# Editing a nanobody against a Rhodohalobacter DUF1499 protein

The target is a DUF1499 domain-containing protein from Rhodohalobacter sp. Every structure and outcome here is computed, and none rests on a binding measurement.

Target sequence: MAVYFPLQGSQTSDIPSNPQMHPDIEECPDSPNCIVVSKRFETEADQLYEFLEKAIADLNPHESEADLSELKIKSVFKIPLFGFKDDVLAIVEADGANSVVHIKSSSRVGYSDLGVNRRRVKKIFRKLESYLIVLNNSD

Starting nanobody: QVQLQESGGGLVQAGGSLRLSCAVSGITFSRSMLYWYRQAPGKQRELVAIIFISGRTVYADSAKGRFTISRDNTKNTVYLQMDNLKPEDTAVYYCNATGSARQYWGQGTQVTVSS

A model of the two together, with the target as the first chain:
């Protein structure tokens, strides 16, 4: 399945340096197969959360659950080779009229993930940003 | 078992109207974001309209002013009212429901607009 958007250039290469302030997200161990990224958006939290749900859904997680009251999504991705599993925890935090997205992606086993978790997080943000472009063009 | 069943497609003359329906079961409909997509022959599937959990709506440029997405949470059904149809609206139309970061697709319904 493909979602068509006008080409605006890539925005997914920028990983912001927002503080990791959310108490429900543990810091990554010193291991390449774990990443935590936070990024601020000038969009209200409820709206951002709905697009974040869609962005993650587009990647077809193996398992997923969400808590709308906490704006939290927990997903499991299954790696095709050997059936390894990666965990994604995504949380949207309100910041006045704006919001912050926190995403942790980590492998359950092993040390090296060949960049899979980093690429997954970049893809989630790219899809999220693409949906936000559609929203802005509608107003 | 999650099921999405589209209906209301068919053949219509240009300038006419159709109302598509998508009945959804097996998920919490009121906590799902609903989408209509379409795919014309030889083209990629494209977004047509979104209705959010809040009821807010968003439309692709090709649909603005002619199409209206709506939802009825008591019937677990999302609708697409299509007015002033044009031959270029000919496509298979798909509904999509997304909730808990999982998404589900209907089988699609054919809309054919003759000149």
């Amino acid at each position: 399945m493909a979602v068509y958007f006008p080409l605006q250039g890539s925005q997914t290469s920028d990983i912001p340096s927002n503080p990791q302030m959310h108490p429900d997200i543990e810091e990554c161990p010193d291991s390449p197969n774990c990443i935590v990224v936070s990024k601020r958006f000038e969009t209200e939290a409820d709206q951002l959360y709905e697009f974040l749900e869609k962005a993650i859904a587009d990647l077809n997680p193996h398992e997923s659950e969400a808590d709308l009251s906490e704006l939290k999504i927990k997903s499991v991705f299954k790696i095709p080779l050997f059936g390894f599993k990666d965990d994604v925890l995504a949380i949207v935090e309100a910041d006045g009229a704006n919001s912050v997205v926190h995403i942790k992606s980590s492998s359950r086993v092993g040390y090296s993930d060949l960049g899979v978790n980093r690429r997954r997080v970049k893809k989630i943000f790219r899809k999220l940003e693409s949906y936000l472009i559609v929203l802005n063009n509608s107003d | 078992q999650v099921q999405l069943q589209e209906s209301g497609g068919g053949l219509v003359q240009a300038g006419g109207s159709l109302r598509l329906s998508c009945a959804v079961s097996g998920i919490t409909f009121s906590r799902s974001m609903l989408y209509w997509y379409r795919q014309a022959p030889g083209k990629q599937r494209e977004l047509v309209a979104i209705i959010f959990i809040s009821g807010r709506t968003v439309y692709a440029d090709s649909a603005k002013g002619r199409f209206t997405i709506s939802r009825d949470n008591t019937k677990n059904t999302v609708y697409l009212q299509m007015d002033n149809l044009k031959p270029e609206d000919t496509a298979v139309y798909y509904c999509n429901a997304t909730g808990s970061a999982r998404q589900y697709w209907g089988q699609g319904t054919q809309v054919t607009v003759s000149s």

Residues are numbered sequentially along each chain, not by an antibody scheme. The nanobody lies across a target helix running through Q47, E50, F51, E53, K54 and A57. From CDR1, M33 rests on target E50 and Y35 on target K54. From CDR2, F52 covers target Q47, E50 and F51. In CDR3, the backbone of S100 and A101 hydrogen-bonds to target E53, and S100 also reaches a strand at target S64.

Each mutant is built on the best design so far, the incumbent, and compared with it. All edits are in the binder.

1. The interface after F52G+A101K is predicted to be far less stable, and the starting design stays. No reliable pose emerges, so the new contacts are unknown. Glycine removes the CDR2 ring that covered target Q47, E50 and F51, while lysine puts a long, charged chain where a CDR3 methyl group met target I56. Either could be responsible.

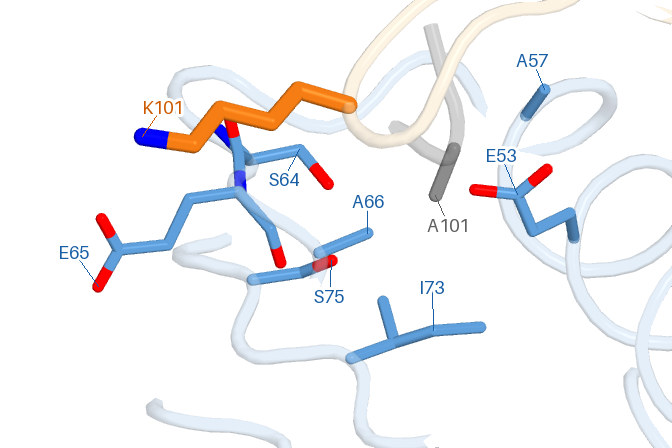
A101K laid onto the earlier design's pose near target E53, S64 and I73, with the old side chain gray, the new one orange and target residues blue. Dashes in these pictures mark polar contacts in a single prediction; some don't hold up in repeat predictions, and the text doesn't count them.

2. Following S100N+R102L, the binder is expected to bind far more tightly, and this mutant becomes the incumbent. In CDR3, N100 keeps the backbone hydrogen bonds to target E53 and S64 and adds a bond to the backbone of target A66. L102 lies against target S64 as arginine did, but without the charge and with less flexibility to lose. Binder R56 also gains a salt bridge to target D139. This comparison cannot divide the credit between the edits.

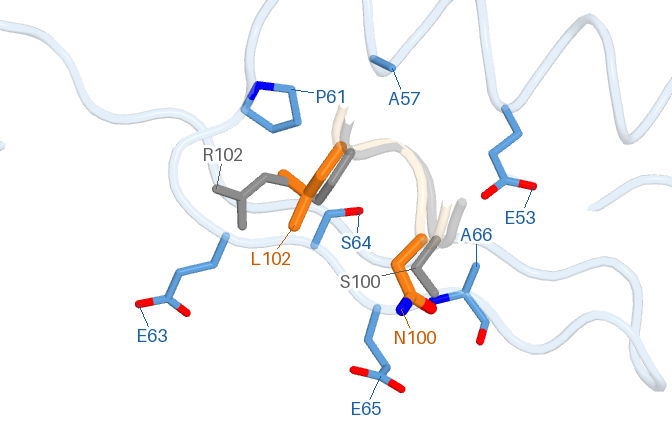
S100N+R102L beside target E53, S64, E65 and A66.

3. The binder with M33S is predicted to outbind the incumbent and replaces it. The CDR1 methionine lay against target E50 and E53, whereas serine makes no lasting contact, and binder R56 loses its salt bridge. The contacts do not explain the gain. Possibly a bulky, nonpolar side chain is a poor neighbor for two glutamates.

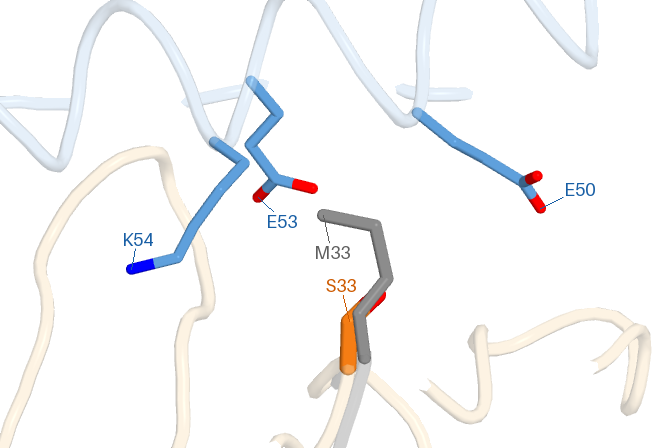
M33S near target E50, E53 and K54.

4. Once S54P+N96P is made, the modelled grip is looser, and the incumbent stands. Binder S54 in CDR2 had hydrogen-bonded to target E50, but proline only grazes target Q47. Position 96, at the base of CDR3, loses its faint contact with target K54. The pose shifts, bringing CDR1 onto target D46 and L68 while binder F52 leaves target E50. Proline restricts the backbone, so either edit may distort its loop.

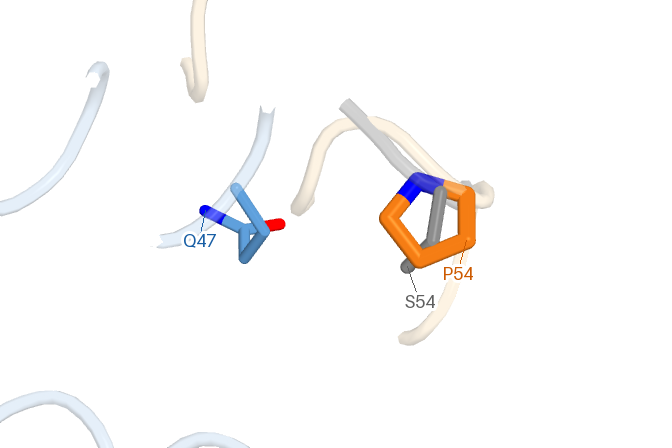
S54P near target Q47, with the old binder laid onto the new pose.

5. After A101W, the binder is predicted to hold on far more loosely, and the edit is dropped. Tryptophan trades alanine's contact with target I56 for Y49, E53, S64, A66 and I73. Meanwhile, neighboring binder N100 loses its hydrogen bonds to target S64 and A66 and its contact with E65. The large ring appears to pry CDR3 off the strand, at a cost its own contacts cannot repay.

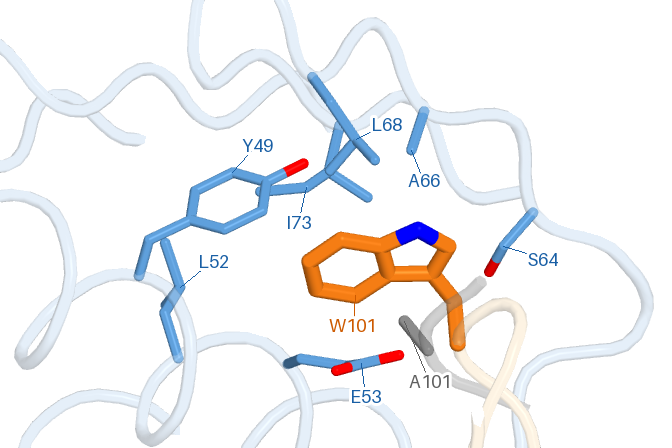
A101W among target Y49, E53, S64, A66 and I73.

6. The interface after Y35D+V58S is computed to be less stable, so neither edit is kept. D35 in CDR1 forms a salt bridge with target K54, where tyrosine had packed, but binder Q103 loses its bonds to target K54 and N60 while gaining one to D58. In CDR2, valine touched both V134 and L135 on a second target helix, and serine reaches only L135. An exposed salt bridge may be poor compensation for lost nonpolar packing.

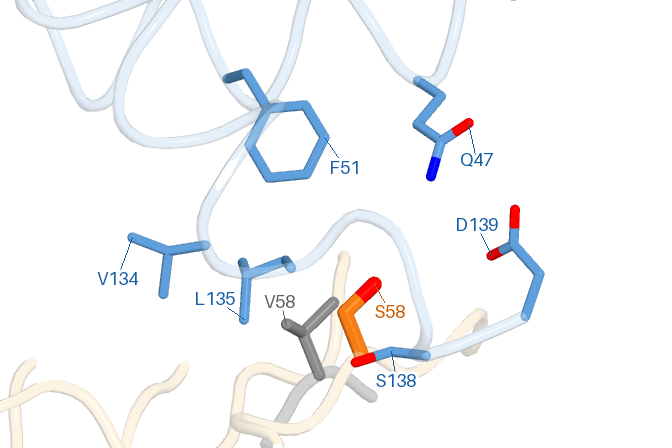
V58S near target F51, V134 and L135.

7. Following F52I+A101D, predicted binding is far weaker, and the incumbent stays. No dependable pose is found. Isoleucine replaces the ring on target E50 and F51 with a chain that branches close to the backbone. Aspartate puts a negative charge where alanine sat beside target E53 and I56. Repulsion and crowding at 101 are plausible causes, although the edits are not separated.

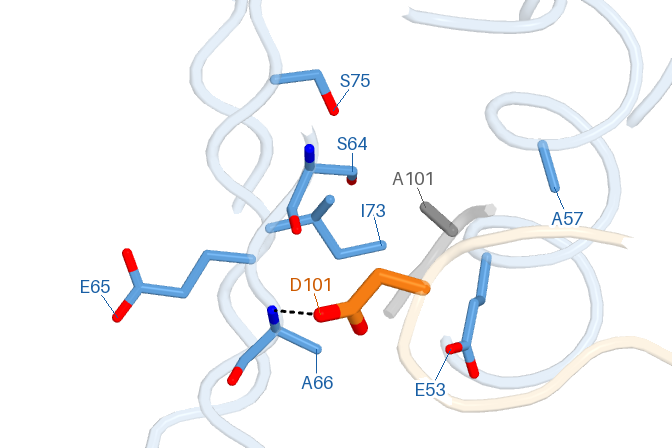
A101D near target E53, S64, E65 and I73.

8. The binder with Y59F is predicted to match the incumbent, and the edit is not adopted. This CDR2 residue hydrogen-bonds to target S138 through its backbone both before and after, which suggests that the tyrosine hydroxyl contributes little.

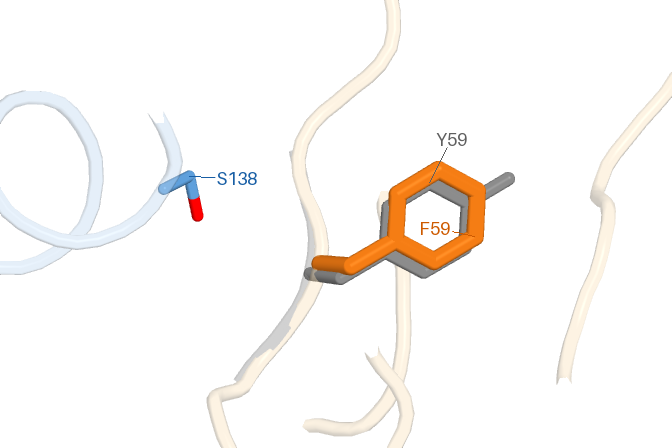
Y59F beside target S138.

9. Once N100P+L102I is made, the binder is expected to grip far more loosely, and the incumbent remains. P100 keeps the backbone bond to target S64 but loses the bonds to E53 and A66. I102 retains leucine's contacts with target P61 and S64 and adds E63. Proline is the likelier cause, since it has no backbone NH to offer a glutamate, but it is not tested alone.

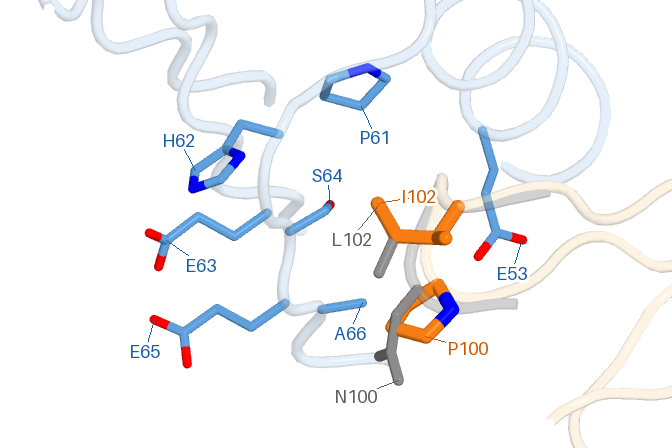
N100P+L102I beside target E53, P61, S64 and A66.

10. After F52L+T98V, the modelled hold is tighter, and this mutant becomes the incumbent. L52 still covers target E50 and F51, so an aromatic ring seems unnecessary there. In CDR3, threonine touched only target K54, whereas valine meets E53, K54 and A57. Exchanging a hydroxyl for a methyl may suit the nonpolar stems of those side chains. Binder I53 also gains a backbone bond to target E50 and packs against E50 and L68. The gain belongs to the pair of edits.

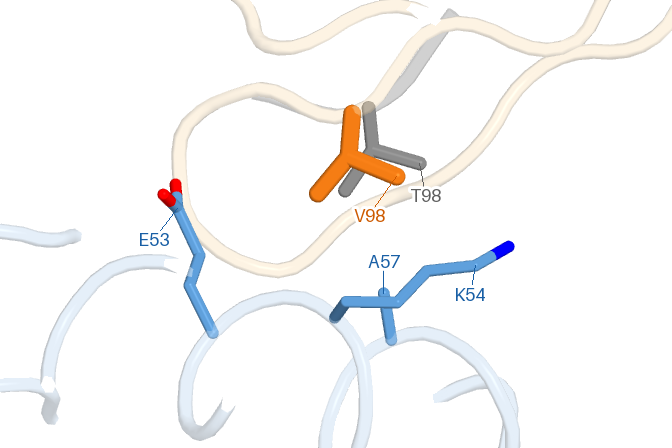
T98V against target E53, K54 and A57.

11. The interface after S54Y+Q103H is predicted to be less stable, and both edits are discarded. Y54 gives up serine's backbone bond to target E50 and leans on target D46. In CDR3, glutamine hydrogen-bonded to target K54, N60 and the backbone of A57. Histidine stays close but bonds only to target D58. Its rigid ring may be unable to reproduce the flexible amide's network.

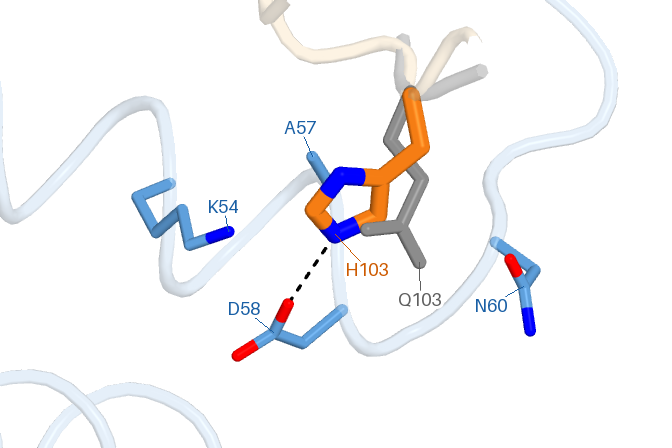
Q103H near target K54, A57, D58 and N60.

12. Following G99R+L102P, the binder is expected to bind less tightly, so the incumbent stays. Arginine, like glycine, only brushes target E53 and forms no salt bridge with it. Proline keeps little of leucine's contact with target S64. Binder V98 also leaves target K54, and CDR2 loses contacts with target E50 and L68. These CDR3 edits may reshape the loop enough to disturb the wider fit.

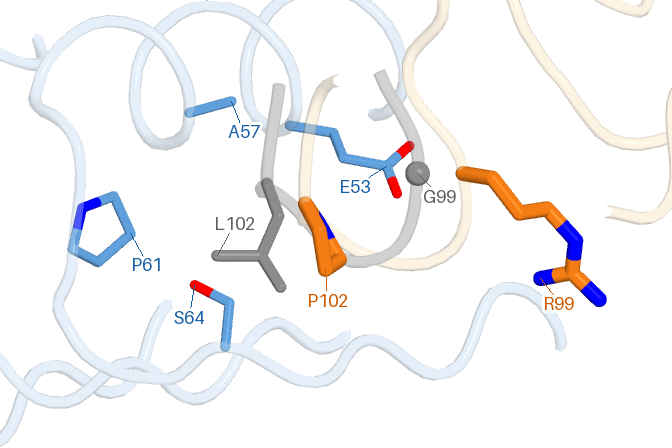
G99R+L102P near target E53, P61 and S64.

13. The binder with S54W is computed to perform about as well as the incumbent, which is retained. Tryptophan loses the backbone bond to target E50 and scarcely touches that residue. Binder position 54 thus seems to tolerate bulk and to do without the bond. This points toward Q103H as the liability in mutant 11, though tyrosine need not behave like tryptophan.

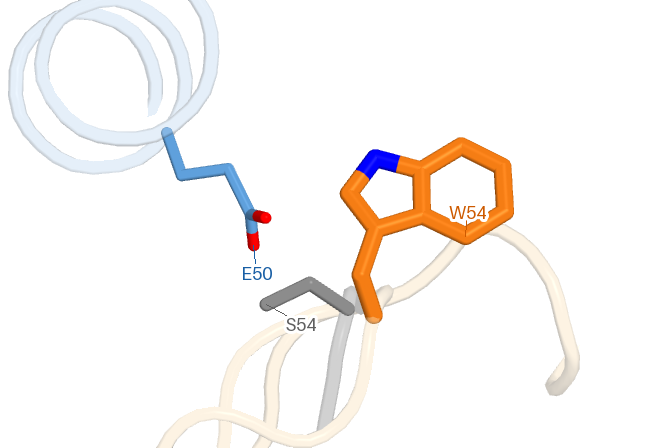
S54W near target E50.

14. Once Y35W+I50L is made, the predicted grip is about the same, and the incumbent stands. W35 extends from target K54 to F51 and Y131, and L50 in CDR2 settles on target F51, which isoleucine hardly reached. However, binder L47 leaves target V134, V98 leaves target A57, and Q103 exchanges its bond to target N60 for one to D58. The gains and losses may cancel.

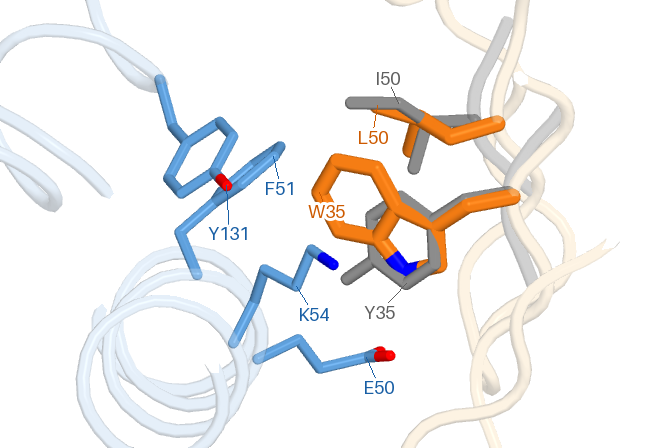
Y35W+I50L near target F51, K54 and Y131.

15. After N100S, the binder is predicted to hold on about as tightly, and N100 stays. Restoring serine removes the bond to target A66 but preserves the backbone bonds to target E53 and S64. Those appear to matter more than the side chain. By inference, R102L may have supplied much of the gain in mutant 2, although the surrounding sequence has since changed.

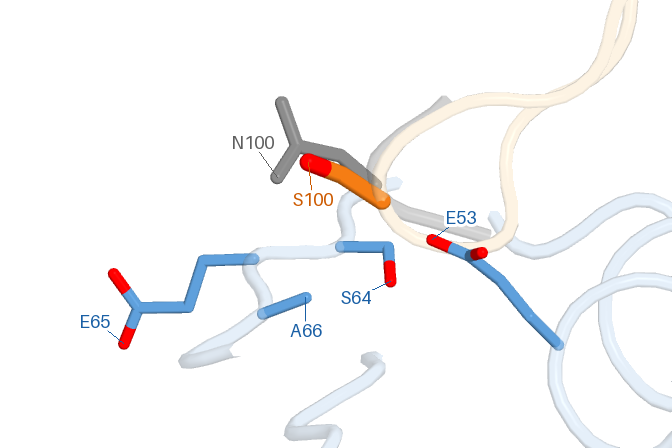
N100S beside target E53, S64, E65 and A66.

16. The interface after G99S is modelled as about equally stable, and the edit is not kept. Serine, like glycine, makes only glancing contact with target E53, while binder I53 loses its contact with target L68. This CDR3 position seems to accept a small side chain without profiting from it.

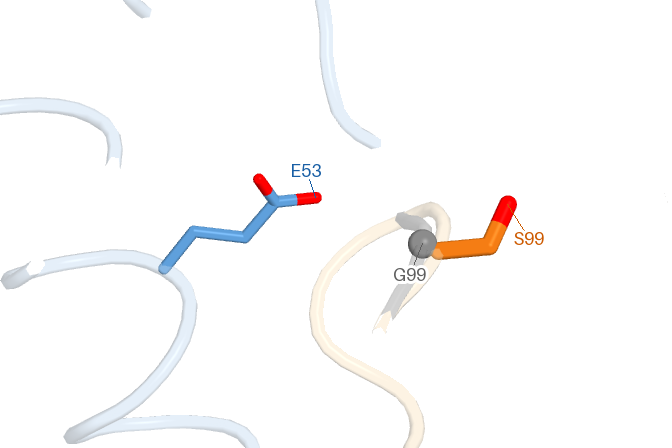
G99S near target E53.

The best design overall is mutant 10, carrying M33S+F52L+T98V+S100N+R102L. Its interface is modelled with confidence, and it is predicted to bind far better than the starting nanobody.

Final sequence: QVQLQESGGGLVQAGGSLRLSCAVSGITFSRSSLYWYRQAPGKQRELVAIILISGRTVYADSAKGRFTISRDNTKNTVYLQMDNLKPEDTAVYYCNAVGNALQYWGQGTQVTVSS

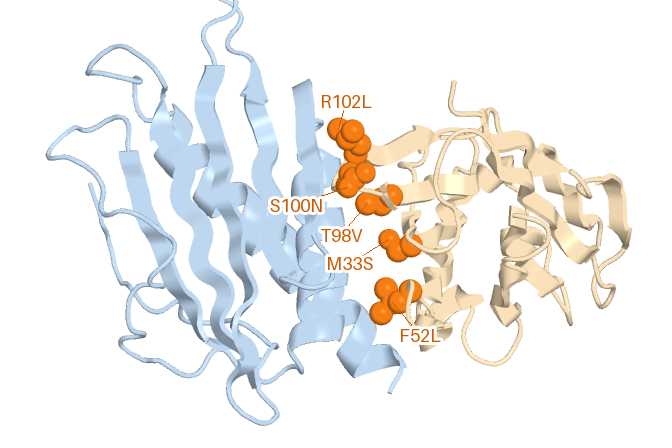
The whole final complex, with the target pale blue, the binder pale orange and side chains that differ from the start as orange spheres.

The predictions favor a binder that covers the target helix from E50 to A57 with compact nonpolar side chains and fastens CDR3 to target E53 and S64 through backbone hydrogen bonds. At binder position 100, asparagine or serine preserves those bonds. Position 101 does best as alanine, and leucine at 102 is part of the winning CDR3 pair. Leucine at 52 with valine at 98 suits the helix face, and small, polar serine is preferred to methionine at 33.

Around this core, the models favor keeping an aromatic residue at binder 35 against target K54, valine at 58 against target V134 and L135, and glutamine at 103 for its hydrogen bonds, though the evidence comes from paired edits. Binder positions 54, 59 and 99 each accept a substitution without benefit. The clearest thing to avoid is bulk at 101. Charge at 101 and prolines in CDR2 or CDR3 are also suspect, since every mutant containing them is predicted to bind worse. Extra contacts are a poor guide if they displace CDR3 from the target strand.